# Nanobody edits against glucose-inhibited division protein B

The target is glucose-inhibited division protein B from Thioalkalivibrio.

Target sequence: MQLGEKIVLKGINAVWLGLAMTALLVACGGERVSPVTLEQLAASAPAFNGELVETEGVVNRFDDPEHYWLEDDAINRVAVKPGSAVRDHLGENLRVVGRFSYHPEEGRRIEIDAAATAALRASP

Starting nanobody, numbered sequentially along its chain: EVQLVESGGGVVQPGGSLRLSCVASRIGYILYEVAWYRQTPGNQRDWLATITRGGRTVYADSVKGRFTVSRDNAKNTVYLQMNSLRPEDTALYYCRDLLVDYWGQGTLVTVSS

The predicted pose of the binder on its target:
Amino acid sequence: MQLGEKIVLKGINAVWLGLAMTALLVACGGERVSPVTLEQLAASAPAFNGELVETEGVVNRFDDPEHYWLEDDAINRVAVKPGSAVRDHLGENLRVVGRFSYHPEEGRRIEIDAAATAALRASP
Amino acid sequence: EVQLVESGGGVVQPGGSLRLSCVASRIGYILYEVAWYRQTPGNQRDWLATITRGGRTVYADSVKGRFTVSRDNAKNTVYLQMNSLRPEDTALYYCRDLLVDYWGQGTLVTVSS
Repeated sequence: MQLGEKIVLKGINAVWLGLAMTALLVACGGERVSPVTLEQLAASAPAFNGELVETEGVVNRFDDPEHYWLEDDAINRVAVKPGSAVRDHLGENLRVVGRFSYHPEEGRRIEIDAAATAALRASP
Repeated sequence: EVQLVESGGGVVQPGGSLRLSCVASRIGYILYEVAWYRQTPGNQRDWLATITRGGRTVYADSVKGRFTVSRDNAKNTVYLQMNSLRPEDTALYYCRDLLVDYWGQGTLVTVSS
């Protein structure tokens, strides 16, 4: 992530994390990622259907068969797949990137992009 | 594992009403987003309505105005109120928790004169 270093070298040396710039620009195949909360996904799921999203929540699971989801303190939940993308983070608050889908007949799910998610966690 | 349990089906005259209930079989599982479906022999299951945990609802056009889905989170129960029933509503009715994709066994509703 290189935000503003060249610009900064003409006037700024700070970290940009850029930021801040928002810092949120996780490129995933060139597609922009929409940062959203679980509350927003719960309240406005149709608006995000088909989008690449970044969100976070505590990883939860049922066994037999395995089903994973992210959950916030208000019990807003989204199913996540594949389970292998989150299995090692059970009980942790995890930021993920993935493709969100919503249909009233099927519910809401994120297909996690494991590479983008790993890149997100490596970024401060 | 989680299974859902429907109840409240039965035989009713045209124009009558029934209220179906959907609960989780596993103690401690909190129902999240629940959908109702119905199925007649030889056909696919038809989606009817969905309710979110926060109470927002979406209905299939075929049942808008006659069916109402609701929930009581203190009892961890989802309901389907069916009014103005018609013979075409005769079917096996299922609920499904959309978070974990679990289904019930179904409850039979028969509308006949």

All structures and binding effects here are predicted by computation, not measured.

## E33D/T50R

What follows from pairing E33D in CDR1 with T50R in CDR2?

The candidate is a much poorer predicted binder than its parent, the starting design, and has no reliable pose. In the parent, Glu33 forms a salt bridge with target Arg108, and Thr50 hydrogen-bonds to the backbone of target Pro104. Aspartate may fall short, or arginine may crowd the site.

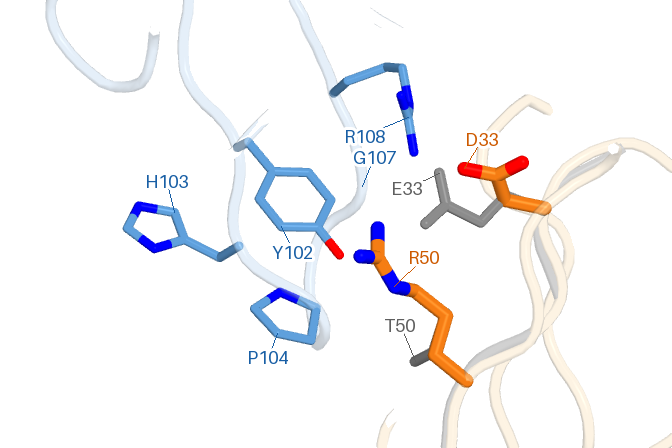
E33D/T50R overlaid on the parent's pose near target Pro104 and Arg108, with old side chains gray, new ones orange and target residues blue. Only one of the repeated predictions is pictured each time, with dashes for its possible hydrogen bonds; the text goes by what most predictions agree on, which may be fewer bonds.

## E33I/Y102S

How does E33I fare alongside Y102S in CDR3?

Again the result is a much poorer predicted binder with no dependable pose. Isoleucine cannot pair with target Arg108, while binder Tyr102 only grazes the target's Asp63–His67 loop. The lost charge is a plausible cause, though not an isolated one.

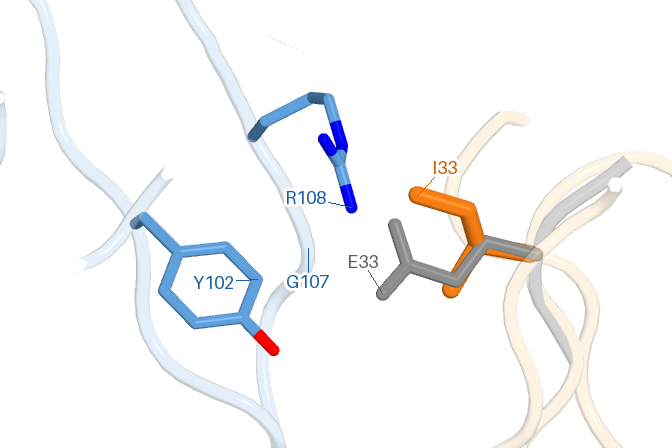
E33I overlaid on the parent's pose near target Gly107 and Arg108.

## V58E/Y102G

What about V58E in CDR2 together with Y102G?

This is a poorer predicted binder, and its placement is uncertain. Binder Val58 rests against target Pro104, whose nonpolar ring probably suits a charge less well. Glycine at 102 may also loosen CDR3.

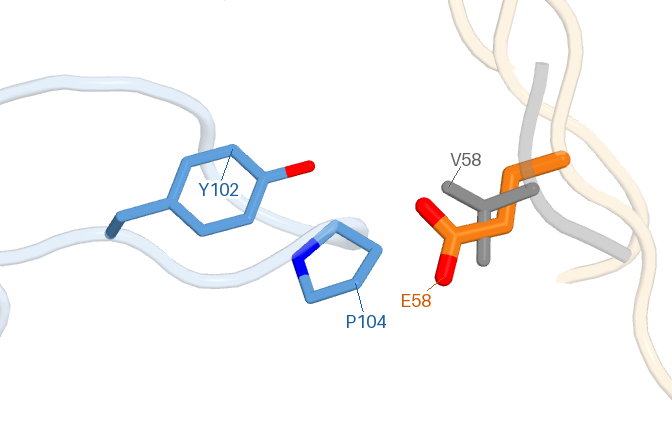
V58E beside target Tyr102 and Pro104.

## T50I

What does T50I do alone?

It yields a much poorer predicted binder, without a trustworthy pose. Isoleucine is larger than threonine and has no hydroxyl, suggesting that the hydrogen bond to target Pro104, the tight fit, or both matter.

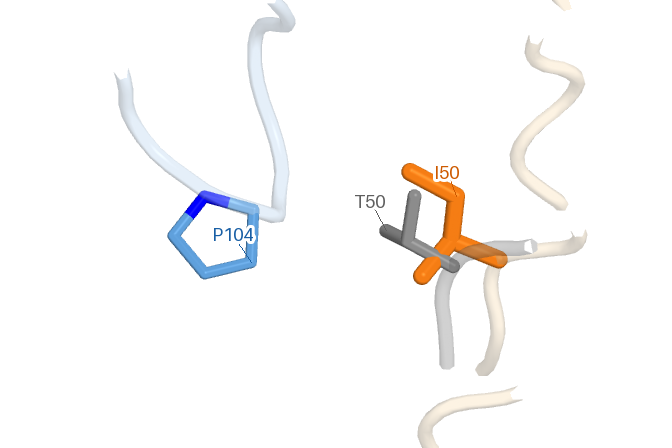
T50I beside target Pro104.

## T50V/L98I

How do T50V and the CDR3 edit L98I perform together?

They make a much poorer predicted binder that finds no clear pose. Valine keeps threonine's shape but again removes the hydroxyl. Isoleucine's earlier branch could also disturb the fit of binder Leu98 along target Glu105, Glu106 and Gly107.

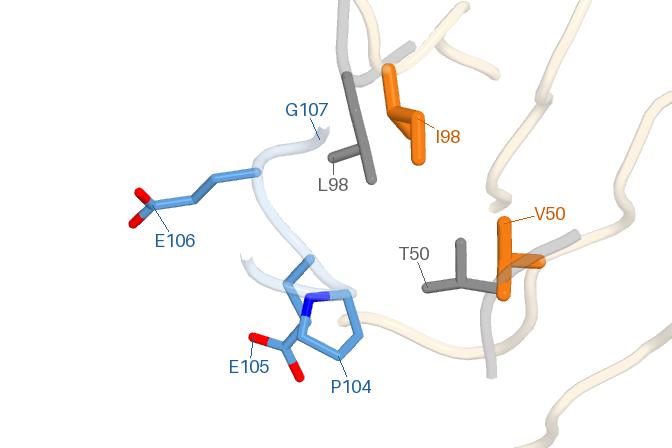
T50V/L98I with target Pro104 through Gly107.

## Y29V

What is the effect of Y29V in CDR1?

A poorer predicted binder results, with an unsettled pose. Binder Tyr29 lies against target Phe62, and valine is probably too small to replace that contact between rings.

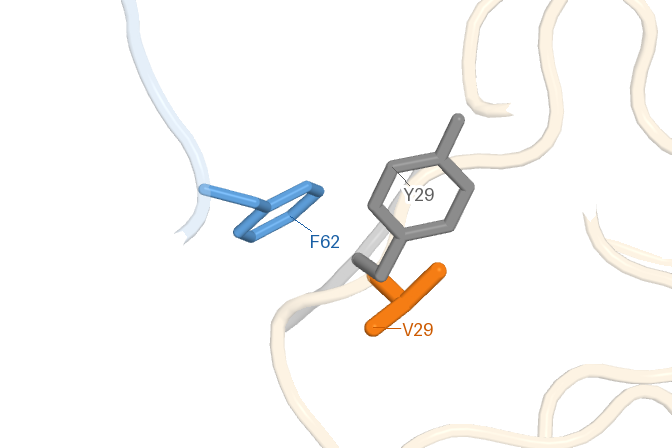
Y29V overlaid on the parent's pose near target Phe62.

## V100L

How does V100L in CDR3 compare with the parent?

It is about as good a predicted binder, and the parent stays. Binder Val100 touches target Phe62 and His67 and makes a backbone hydrogen bond to His67. Leucine retains only the His67 packing, so the other contacts appear dispensable.

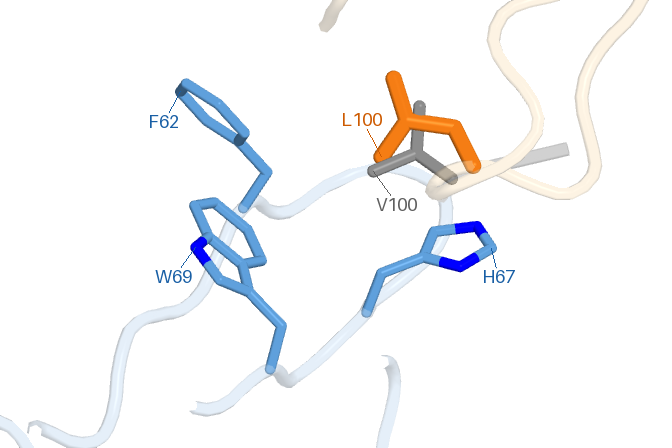
V100L with target Phe62, His67 and Trp69.

## R26T/Y29Q

What happens when CDR1 takes both R26T and Y29Q?

The candidate is a poorer predicted binder and cannot be placed reliably. Binder Arg26 only brushes target Phe62, whereas Tyr29 sits firmly against it. Losing the tyrosine ring could suffice, as Y29V suggests.

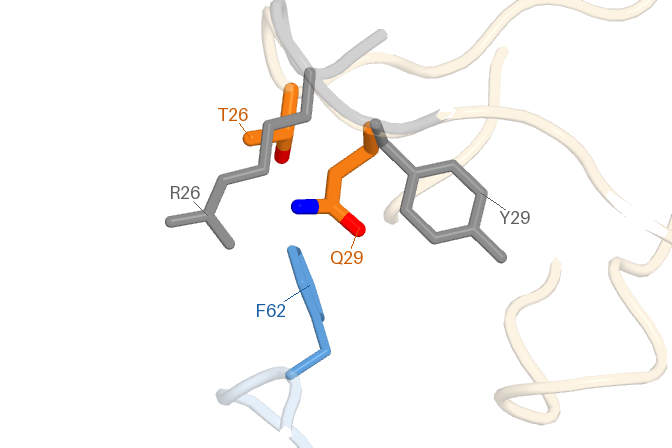
R26T/Y29Q beside target Phe62.

## L99R/Y102A

Where does the CDR3 pair L99R/Y102A leave the design?

It becomes a poorer predicted binder with no firm pose. Binder Leu99 nestles against target Trp69, Arg77 and Ala79, so arginine would bring positive charge to a largely nonpolar patch beside another arginine. Removing binder Tyr102 may contribute too.

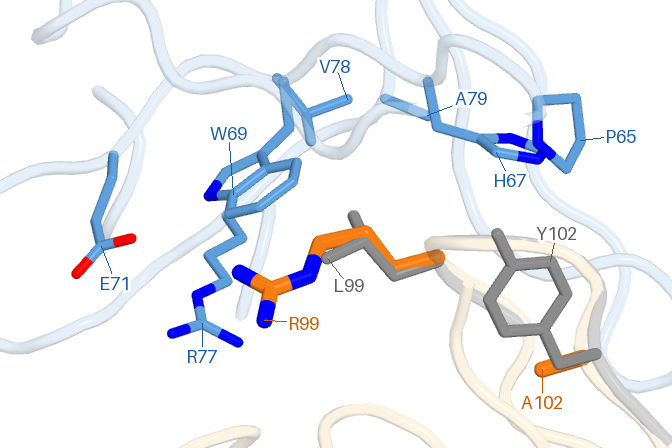
L99R/Y102A overlaid on the parent's pose near target His67, Trp69, Arg77 and Ala79.

## T52D/G54N

How do the CDR2 edits T52D and G54N fare?

The pair gives a better predicted binder, which becomes the parent. Binder Asp52, like the threonine before it, only skims target Arg108, and now also Ala42. Asn54 lightly meets target Asn76, where glycine had no steady contact. Attraction to Arg108 may help, but these faint contacts do not establish the cause.

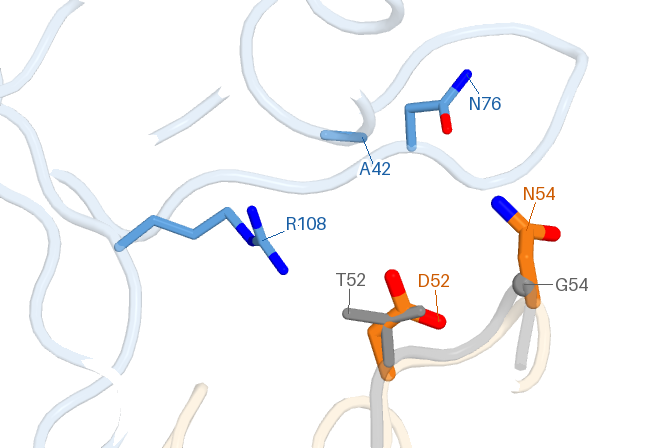
T52D/G54N with target Ala42, Asn76 and Arg108.

## L98Y

What does L98Y do to this parent?

It produces a much poorer predicted binder. Tyrosine keeps the packing along target Glu105 to Gly107 and adds a hydrogen bond to the Pro104 backbone, while binder Tyr32 and Arg53 gain bonds too. However, binder Arg96 loses its hydrogen bond to target Glu105 and its salt bridge with Glu106. The bulky ring may displace interactions worth more than those it adds.

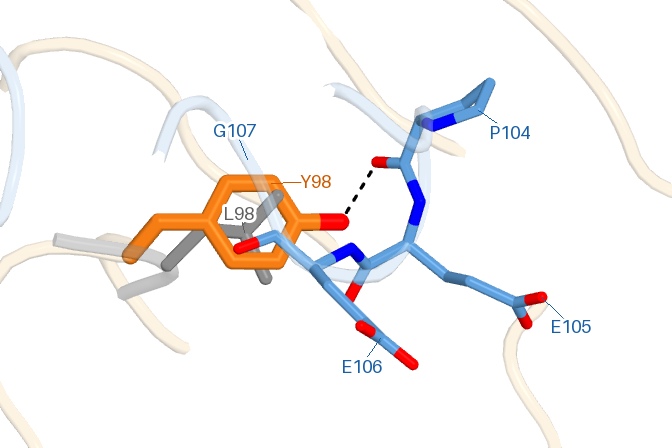
L98Y with target Pro104 through Gly107.

## R53W/R56S

What comes of R53W with R56S, both in CDR2?

This candidate is a better predicted binder and takes over as parent. Binder Trp53 settles onto target Ile75, which arginine only grazed, while Ser56 gives up the contact with target Ala43. Binder Asp52 now forms a salt bridge with target Arg108. Nonpolar packing and reduced positive charge could both help, and neither edit is tested alone.

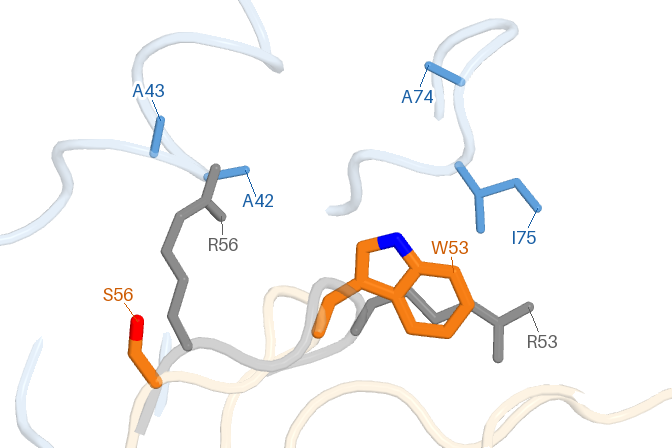
R53W/R56S with target Ala42, Ala43, Ala74 and Ile75.

## V58Y

How does V58Y perform by itself?

It makes a poorer predicted binder. The ring reaches target Tyr102 as well as Pro104, but binder Ile30 loses its backbone hydrogen bond to target Arg77. The extra bulk may shift the nanobody, though the contacts leave the reason unclear.

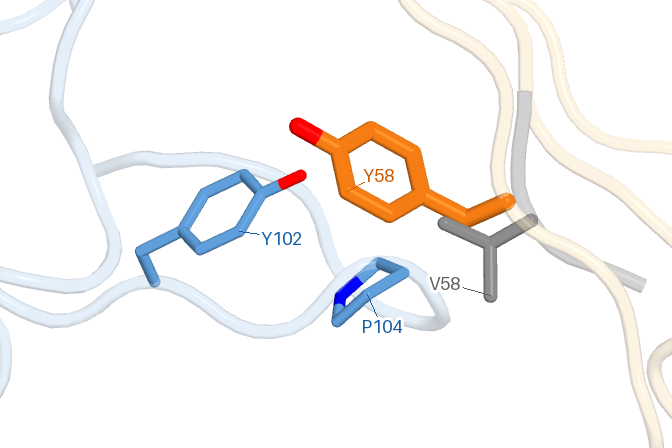
V58Y beside target Tyr102 and Pro104.

## V100P

What follows from V100P?

A much poorer predicted binder emerges. In this parent, Val100 touches target His67 and Trp69. Proline touches Phe62 and His67 instead and loses the backbone hydrogen bond to His67. Leucine sheds that bond harmlessly, so proline's rigidity or the lost Trp69 contact seems a likelier explanation.

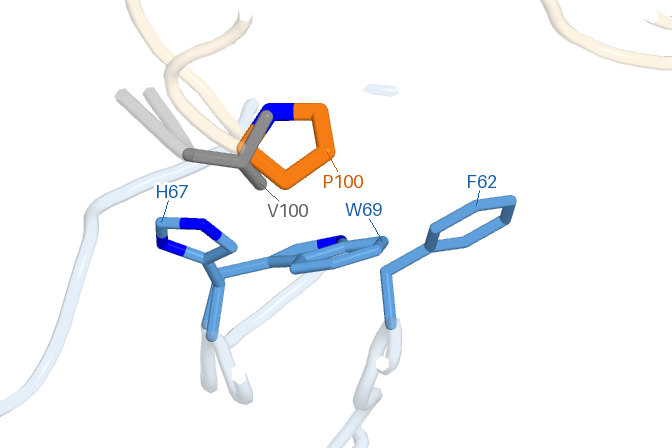
V100P with target Phe62, His67 and Trp69.

## N54W/V100R

How does N54W in CDR2 combine with V100R?

The combination is a much poorer predicted binder, lacking a credible pose. Binder Asn54 has only glancing contact with target Ala42 and Ala43, and position 100 sits against target His67 and Trp69. Either large replacement could crowd its surroundings.

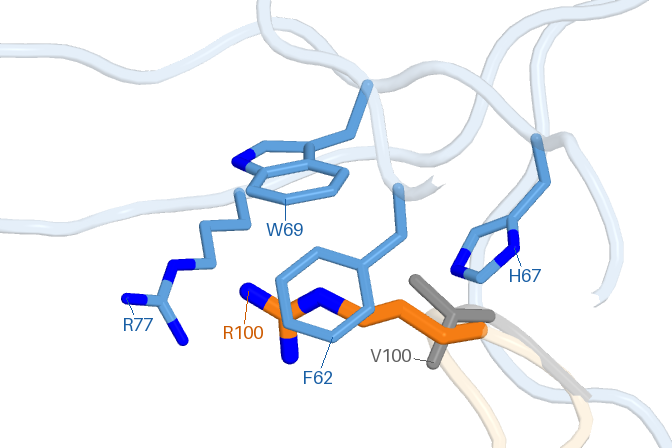
V100R with target Phe62, His67, Trp69 and Arg77.

## V100T

And what does V100T do?

It gives a better predicted binder, which is carried forward. Threonine stays against target Trp69 but releases His67. Binder Tyr32 gains packing and a hydrogen bond at target Ile75, and binder Tyr102 meets target Asp64, although the bond from binder Ile30 to target Arg77 disappears. A valine-sized polar group may let the loops settle more favorably.

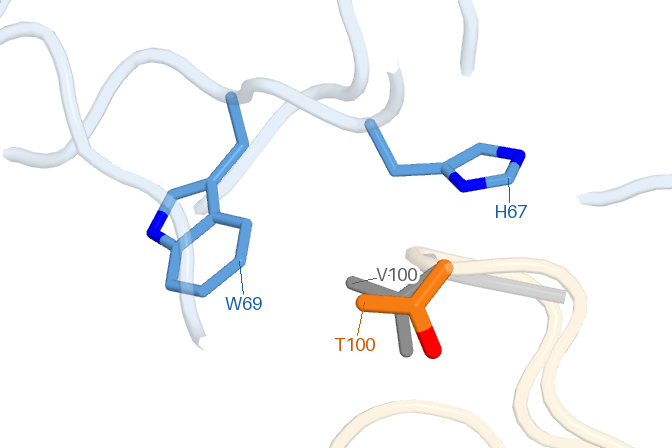
V100T beside target His67 and Trp69.

## Y29I/V58Y

What happens when Y29I accompanies V58Y?

The outcome is a much poorer predicted binder. Binder Tyr58 adds packing and a hydrogen bond with target Tyr102, but Ile29 makes no steady contact, and binder Val2 and Arg26 also leave target Phe62. Binder Tyr102 moves onto Phe62, apparently without compensating. Both positions also suffer when edited singly, so both edits may contribute.

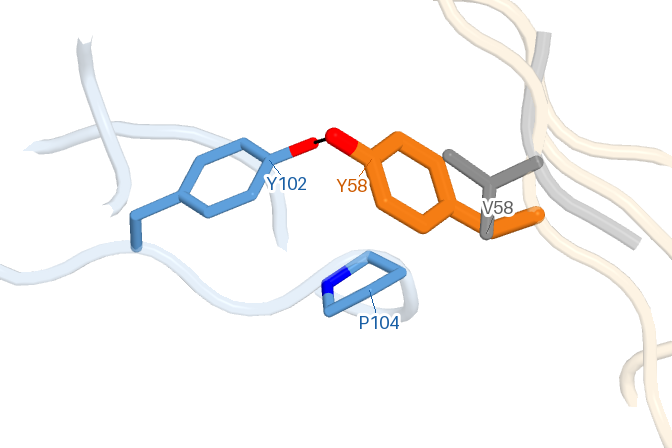
V58Y beside target Tyr102 and Pro104.

## G28F/D101G

How does G28F in CDR1 fare with D101G in CDR3?

This candidate is a poorer predicted binder. Binder Phe28 merely brushes target Phe62, as glycine did, while Gly101 forfeits aspartate's salt bridge with target Arg109. Binder Arg26 also loses target Phe62 and Asp63, and binder Arg96 its bond to target Glu105. These losses probably outweigh anything the new ring offers.

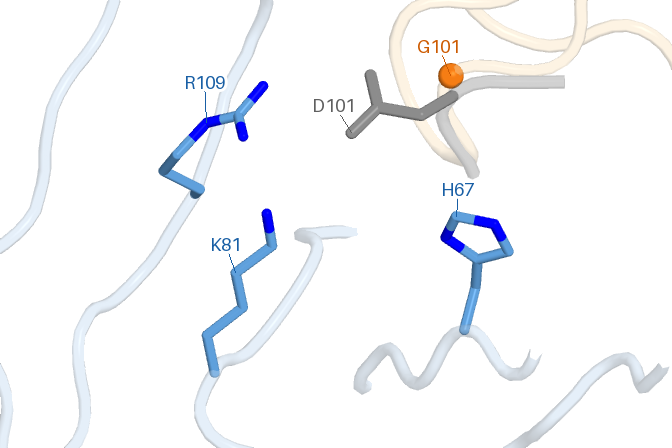
D101G with target His67, Lys81 and Arg109.

## R96K/L98A

What is the effect of R96K with L98A in CDR3?

Together they give a much poorer predicted binder with no secure pose. Lysine keeps the charge but may not match binder Arg96 in bonding to both target Glu105 and Glu106. Alanine removes most of the side chain that lies along target Glu105 to Gly107. Their separate effects are unknown.

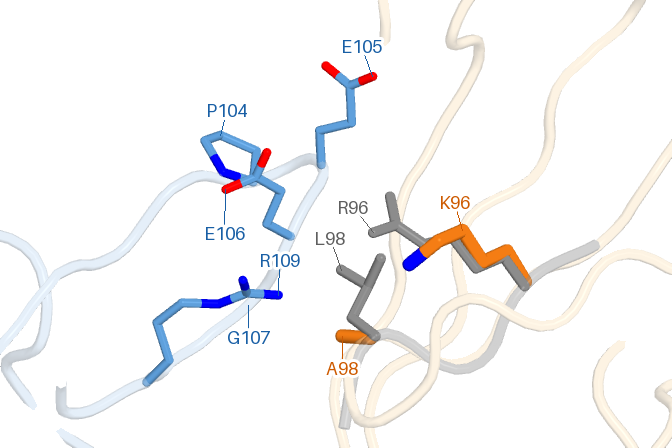
R96K/L98A with target Pro104 through Gly107 and Arg109.

## The final design and what the target wants

The best design carries T52D/R53W/G54N/R56S/V100T. It is a much better predicted binder than the start, with a confidently modelled interface.

Final sequence: EVQLVESGGGVVQPGGSLRLSCVASRIGYILYEVAWYRQTPGNQRDWLATIDWNGSTVYADSVKGRFTVSRDNAKNTVYLQMNSLRPEDTALYYCRDLLTDYWGQGTLVTVSS

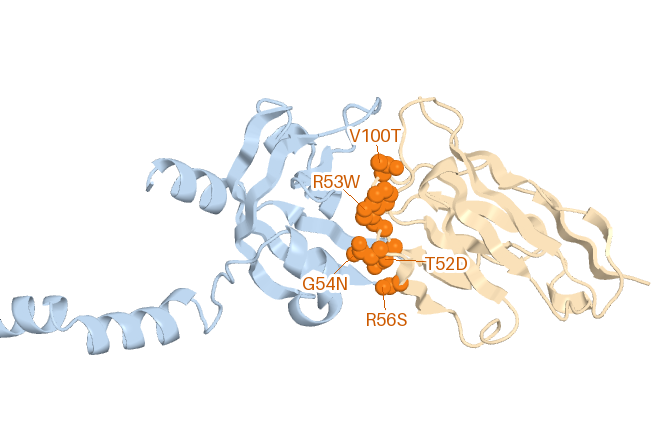
The final complex, with the target pale blue, the binder pale orange and side chains that differ from the start as orange spheres.

The predictions favor a close fit around the target's Pro104–Arg109 stretch. Binder Thr50 appears to need its hydroxyl, Val58 a compact nonpolar side chain and Leu98 its moderate size. Framework Tyr37 and Trp47 also contact this stretch but are never edited. Charges are matched, with binder Glu33 and Asp52 facing target Arg108, binder Asp101 facing target Arg109, and binder Arg96 facing target Glu106, though no single edit tests these pairs.

Elsewhere, the predictions favor aromatic binder residues, with Tyr29 on target Phe62 and Tyr32 and Trp53 on target Ile75. Around target Trp69, they favor nonpolar Leu99 and small, polar Thr100 on the binder. They argue against shrinking binder position 29, removing the hydroxyl at 50, placing tyrosine at 58 or 98, and putting proline at 100. Extra contacts alone do not ensure a better predicted binder, especially when existing ones are displaced.